# A nanobody against SecB, substitution by substitution

Let us begin with a lysine. It sat on a helix of our target, the preprotein translocase subunit SecB from Bacteroidota, and the starting nanobody gathered around it, with hydrophobic side chains along its stem and polar ones at its charged tip.

The target sequence: MLEAQKAAFSFESFKVPKFSYDEGNHLGTELNVGFLPSGQYNSESGKFELTLKFVTHDVGNENKVVFELTSISIFKFSPAVPFNEIPPFFYKNAIAIIFPYIRSFISTLTLQADTKLLKLGLMNLSNLEKPLIANTTEV

The starting nanobody: QVQLQESGGGLVQAGGSLRLSCAASGSTVSEYVMGWYRQAPGKQRELVAVIDDDKIYNADSVKGRFTISRDNAKNTVYLQMDSLRPEDTAVYYCNALDLLRGAREYWGQGTQVTVSS

Residues were numbered sequentially along each chain, without an antibody numbering scheme. That lysine was the target's K130, and beside its helix lay a strand, L31 to P37, which the binder's CDR3 loop met backbone to backbone. Every structure and every effect on binding here was computed, and none was measured. Each mutant was built from, and compared with, the best design so far, which I will call the working design.

## G to N at position 102

We start in CDR3, where the binder's G102 made a backbone hydrogen bond with the target's V33. With N in its place, the binder appeared in the prediction to fall far short of the working design. No reliable complex emerged, so there were no contacts to explain why.

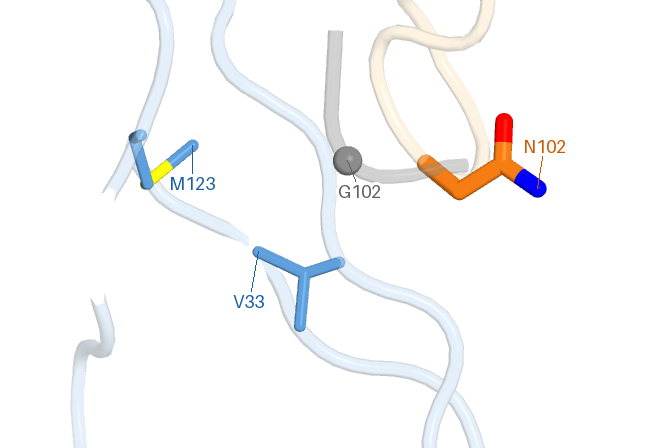
G to N at position 102, near target V33 and M123, with the old side chain gray, the new one orange and target residues blue. The close-ups each come from a single predicted structure, whose polar contacts are dashed; the text follows the consensus of the predictions, so the two can differ.

## K to F at position 55

In CDR2, the binder's K55 rested against A134 on the target helix. What F did to predicted binding was weaken it greatly. The mutant could not be placed with confidence. Perhaps a rigid ring was a poor replacement for a flexible, charged chain.

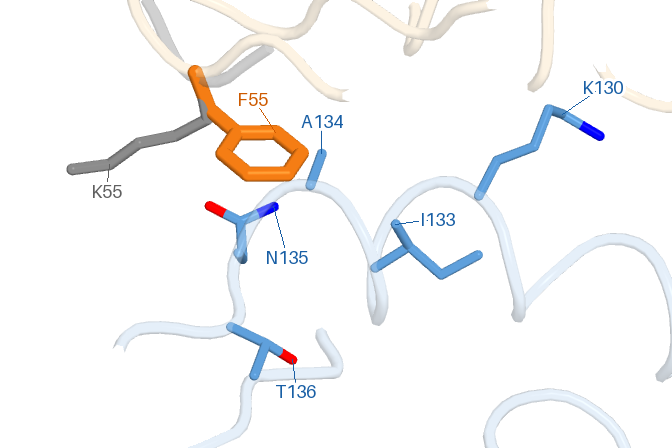
K to F at position 55, laid onto the earlier design's pose, near target I133, A134 and N135.

## L to M at position 100

The binder's L100, in CDR3, only grazed the target's N32, V33 and G34. Changing it to M strengthened predicted binding, and this mutant became the working design. M100 settled against G34. Glycine leaves the face of a strand uncovered, and an unbranched methionine probably lay there more easily than leucine.

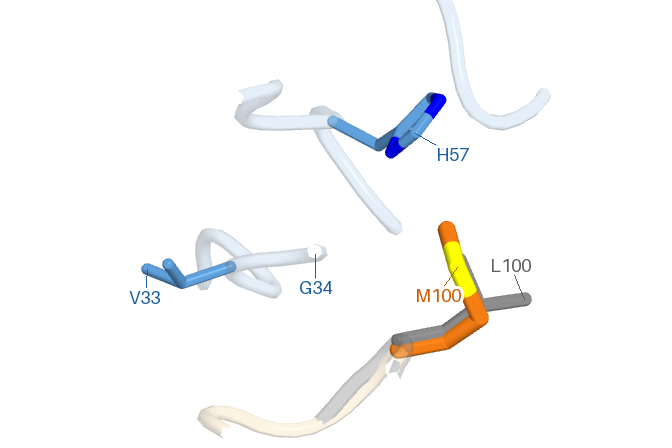
L to M at position 100, with target V33, G34 and H57.

## V to M at position 33

The binder had its own V33, in CDR1, touching the target's K130 and P131. With M there, it was predicted to underperform the working design. M33 kept P131 but lost K130. Elsewhere, binder Y57 and G102 gained contacts, while D52, K55 and L97 lost some, suggesting that the longer chain had nudged the interface out of position.

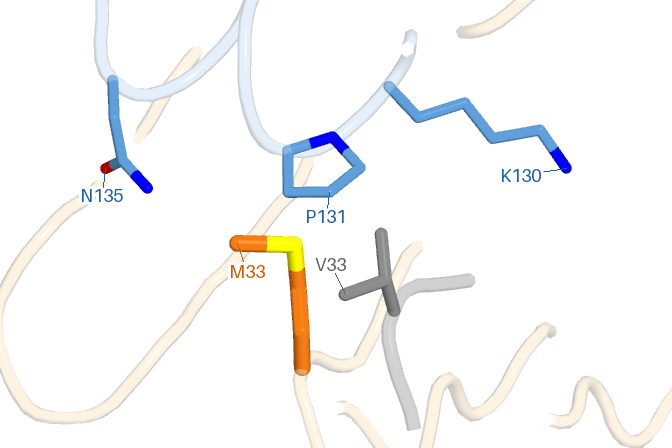
V to M at binder position 33, with target K130, P131 and N135.

## D to A at position 52

The binder's D52, in CDR2, was hydrogen bonded to the target's N135. The computed effect of A was to weaken binding. Alanine merely brushed A134, so it seemed to give up the hydrogen bond without offering much surface in return.

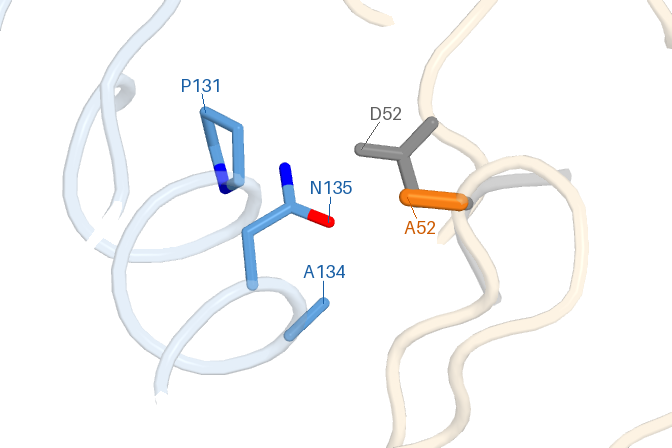
D to A at position 52, with target P131, A134 and N135.

## K to I at position 55

By now the binder's K55 lay against both A134 and N135 of the target. Substituting I sharply weakened predicted binding and left no trustworthy pose. A ring and a branched chain had both failed, so lysine's flexibility or its charge may have mattered.

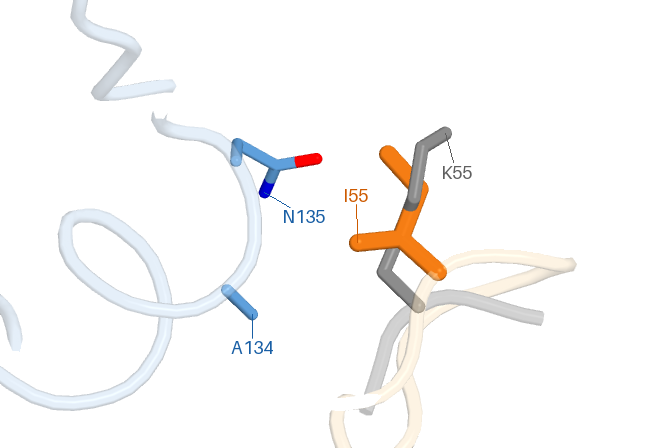
K to I at position 55, with target A134 and N135.

## E to H at position 105

The binder's E105, in CDR3, touched the target's N127 and formed a salt bridge with K130. With H in place, the modelled binder trailed the working design badly, and its position on the target was uncertain. Histidine carries no negative charge, so losing the salt bridge was the likely cause.

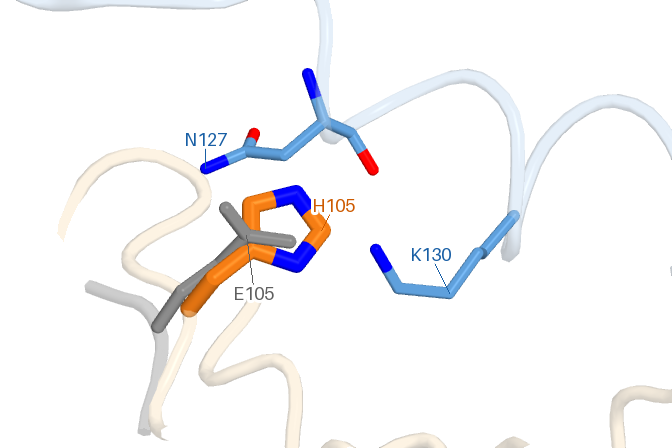
E to H at position 105, laid onto the earlier design's pose, near target N127 and K130.

## D to W at position 52

We return to the binder's D52 and its hydrogen bond to the target's N135. What W did to predicted binding was strengthen it, and W52 joined the working design. The ring spanned L36 on the target strand and P131 and N135 on the helix, while binder V50 and Y57 gained contact with A134. Covering that broad, partly hydrophobic patch apparently outweighed the lost hydrogen bond.

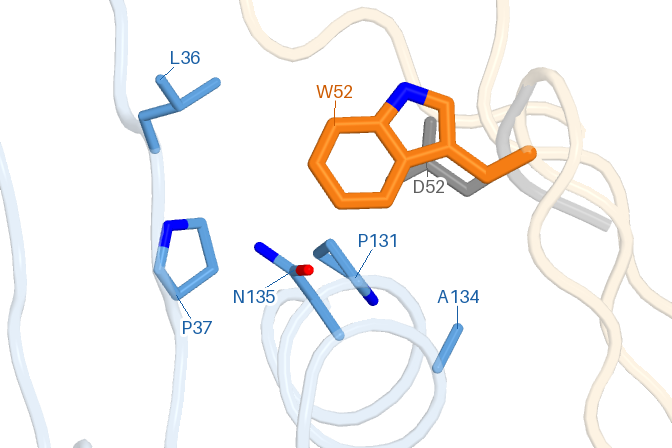
D to W at position 52, with target L36, P37, P131 and N135.

## G to M at position 102

The binder's G102 still held the target's V33 through the backbone. Introducing M weakened computed binding to the target. The backbone bond survived, so the contacts did not explain the decline, although the new side chain found no notable partner.

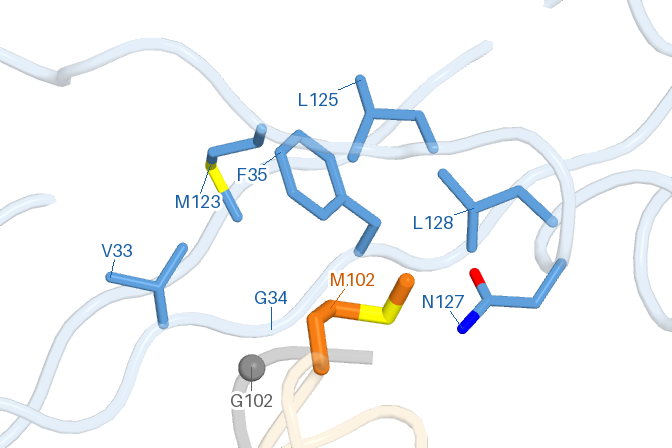
G to M at position 102, with target V33, F35, M123 and N127.

## L to Y at position 97

The binder's L97, in CDR3, nestled among the target's N127, K130 and P131. With Y there, the binder was predicted to do far worse than the working design. No dependable pose was found, possibly because the ring was too bulky for a spot so close to the helix.

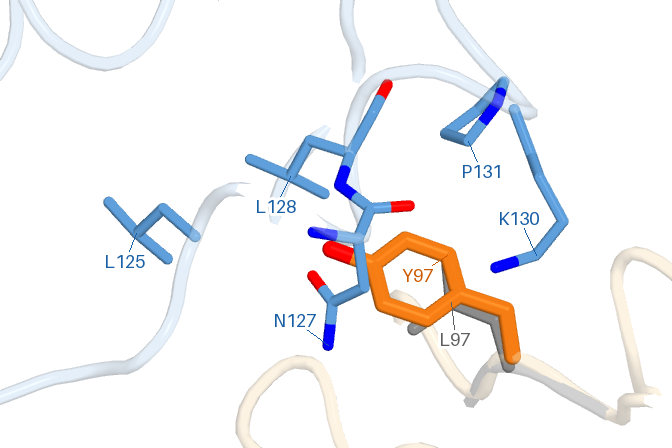
L to Y at position 97, laid onto the earlier design's pose, near target N127, K130 and P131.

## G to P at position 102

Next, proline replaced the binder's G102, the backbone partner of target V33. Its effect on predicted binding was a severe weakening, with no credible complex. Proline lacks an amide hydrogen and restricts the backbone, and either feature could have disrupted pairing with the strand.

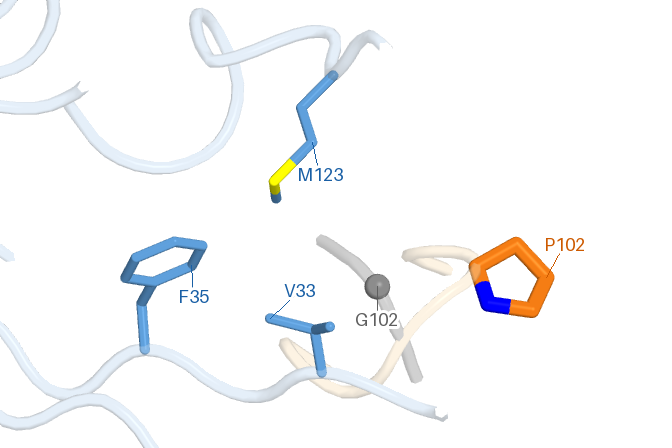
G to P at position 102, with target V33, F35 and M123.

## L to M at position 97

Here M replaced the binder's L97, against target N127, K130 and P131. The substitution left predicted binding about as it was, and the working design kept its leucine. M97 touched the same residues, as one might expect from a pliable hydrophobic chain of similar size.

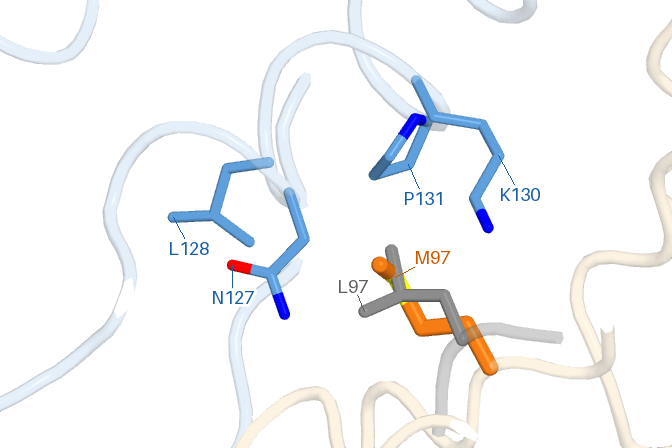
L to M at position 97, with target N127, L128, K130 and P131.

## L to Q at position 97

Then Q took the place of the binder's L97, beside the same N127, K130 and P131 of the target. This mutant appeared in the calculation to lag far behind the working design, and it had no convincing pose. Glutamine is shaped much like methionine, so its polarity was the probable trouble.

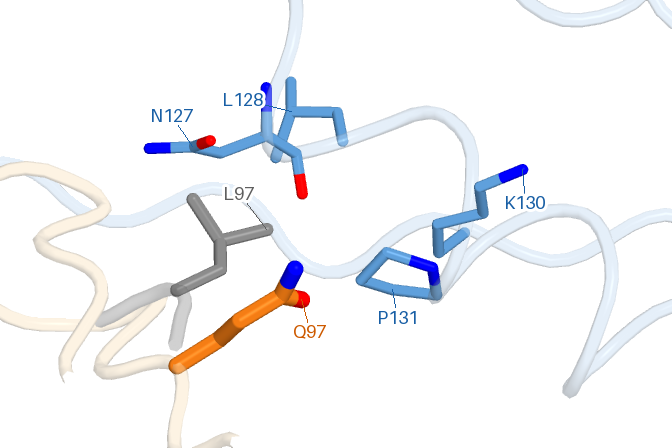
L to Q at position 97, with target N127, L128, K130 and P131.

## W to N at position 52

The binder's W52 covered the target's L36, P131 and N135. What N did to modelled binding was weaken it drastically. N52 hardly reached P131 and N135, binder V33 let go of target K130, and binder V50 left A134. The large ring had seemingly helped to seat its neighbors too.

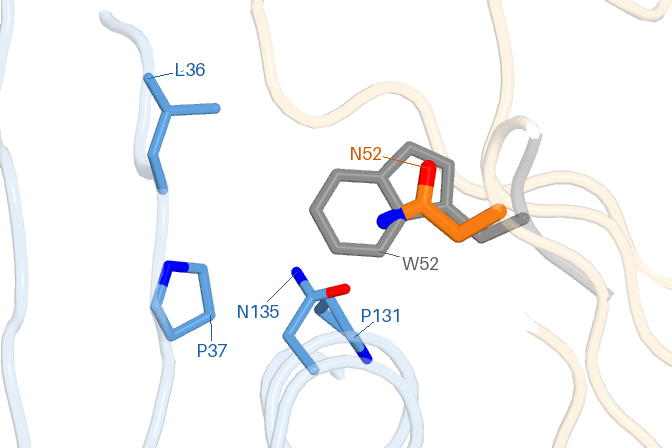
W to N at position 52, with target L36, P131 and N135.

## L to I at position 99

The binder's L99, in CDR3, made a backbone hydrogen bond with the target's F35 and leaned on P131. Changing it to I strengthened predicted binding, and the working design took up I99. Its own contacts were unchanged, but binder L47 now reached target E129, and binder L97 and A103 reached L128. Isoleucine favors an extended backbone, which may have settled the loop more snugly.

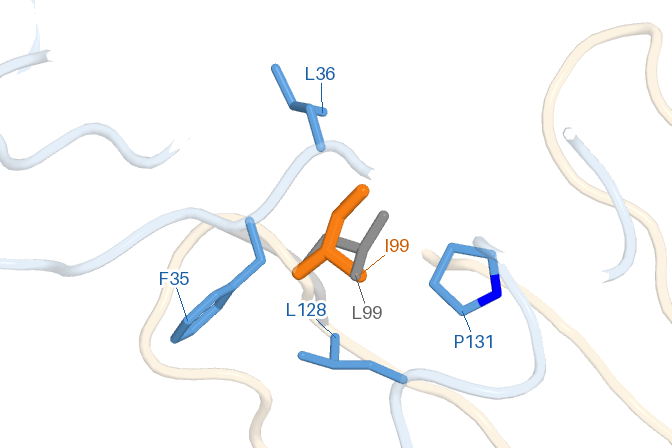
L to I at position 99, with target F35, L36, L128 and P131.

## V to A at position 33

The binder's V33 was still touching the target's K130 and P131. With A in place, the binder was predicted to fall well below the working design. A33 retained only P131. Binder I99 picked up target L36, but L47 lost E129 and A103 lost F35. Both a longer and a shorter side chain had now lost K130, suggesting that valine's size and shape suited the gap.

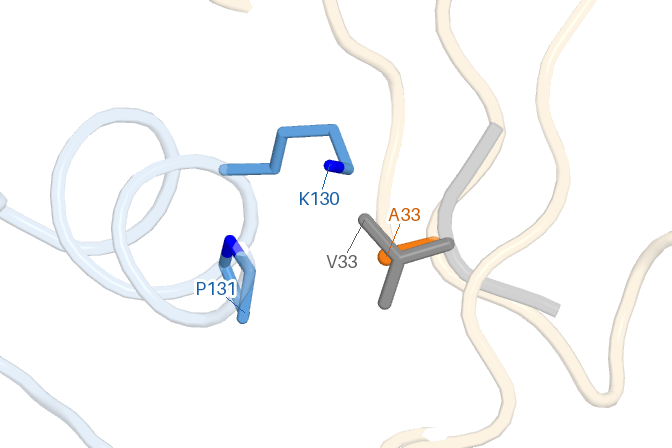
V to A at binder position 33, with target K130 and P131.

## G to N at position 102, with M100, W52 and I99 present

The binder's G102, still bonded to the backbone of target V33, was again changed to N. This time the effect was to strengthen predicted binding, and the mutant became the working design. N102 kept the backbone pairing, added hydrogen bonds to the target's N32 and V33 backbone, and touched M123. Binder E105 also gained a hydrogen bond to target N127.

Why had the same substitution fared so badly before? The intervening changes may have steadied the loop so that the amide could find its partners, but no mutant isolated which of them mattered.

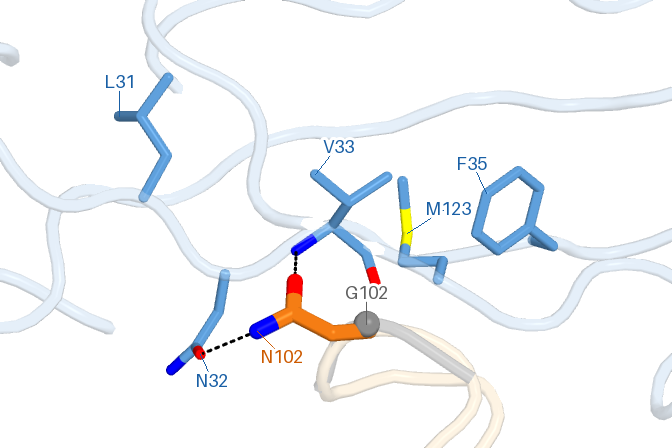
G to N at position 102, with target N32, V33, F35 and M123.

## L to F at position 97

The binder's L97 now contacted the target's N127, L128, K130 and P131. Substituting F greatly weakened predicted binding. F97 kept those neighbors, and binder I99 gained side-chain contact with target F35, but the framework suffered: Y37 and L47 lost target E129, and D60 lost its hydrogen bond to N84. The ring may have wedged the partners apart, consistent with the result for tyrosine.

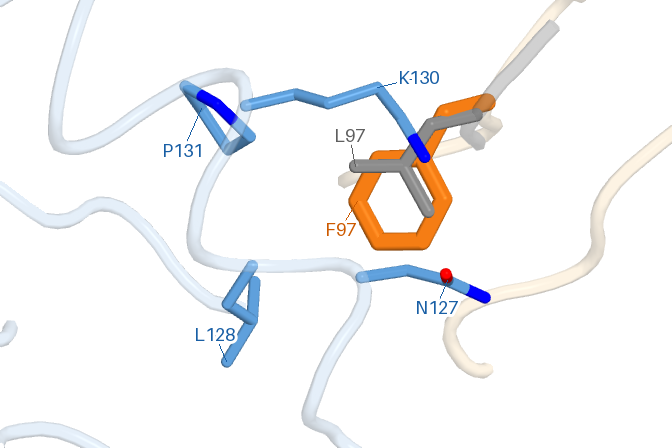
L to F at position 97, with target N127, L128, K130 and P131.

## The resulting design

The best design overall carried D to W at position 52, L to I at position 99, L to M at position 100 and G to N at position 102. Its modelled interface was confident, and it was predicted to bind far better than the starting nanobody.

Its sequence: QVQLQESGGGLVQAGGSLRLSCAASGSTVSEYVMGWYRQAPGKQRELVAVIWDDKIYNADSVKGRFTISRDNAKNTVYLQMDSLRPEDTAVYYCNALDIMRNAREYWGQGTQVTVSS

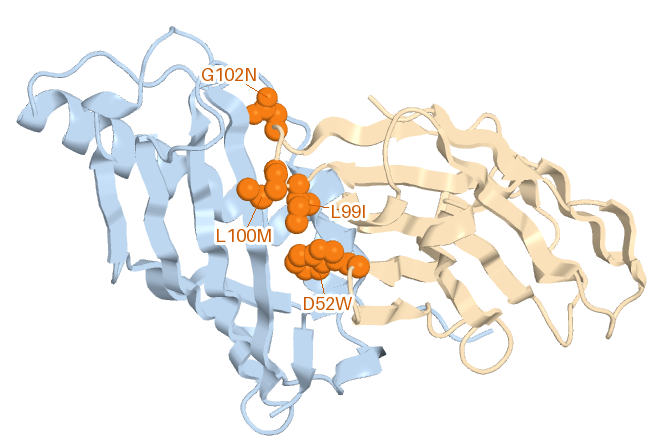
The whole final complex, with the target pale blue, the binder pale orange and the side chains that differ from the start as orange spheres.

## What this target wanted

The predictions favored a binder that enclosed the target's K130. Binder E105 supplied a negative charge, while Y37 and N95, which were never varied, supplied hydrogen bonds. Along the lysine and neighboring P131, the preference was for closely fitted hydrophobic side chains: V at binder position 33, and L or M at 97. Farther along the helix, it was for a large aromatic at binder position 52, bridging to target L36, and for keeping K at 55.

At the target strand, the predictions favored backbone pairing through binder positions 99 and 102, with a beta-branched I at 99 and a flexible M at 100 lying over target G34. A hydrogen-bonding N at 102 helped, but only once the other substitutions were present.

They argued against rings or glutamine at binder position 97, resizing V33, small residues at 52, F or I at 55, M or P at 102, and trading the acid at 105 for histidine.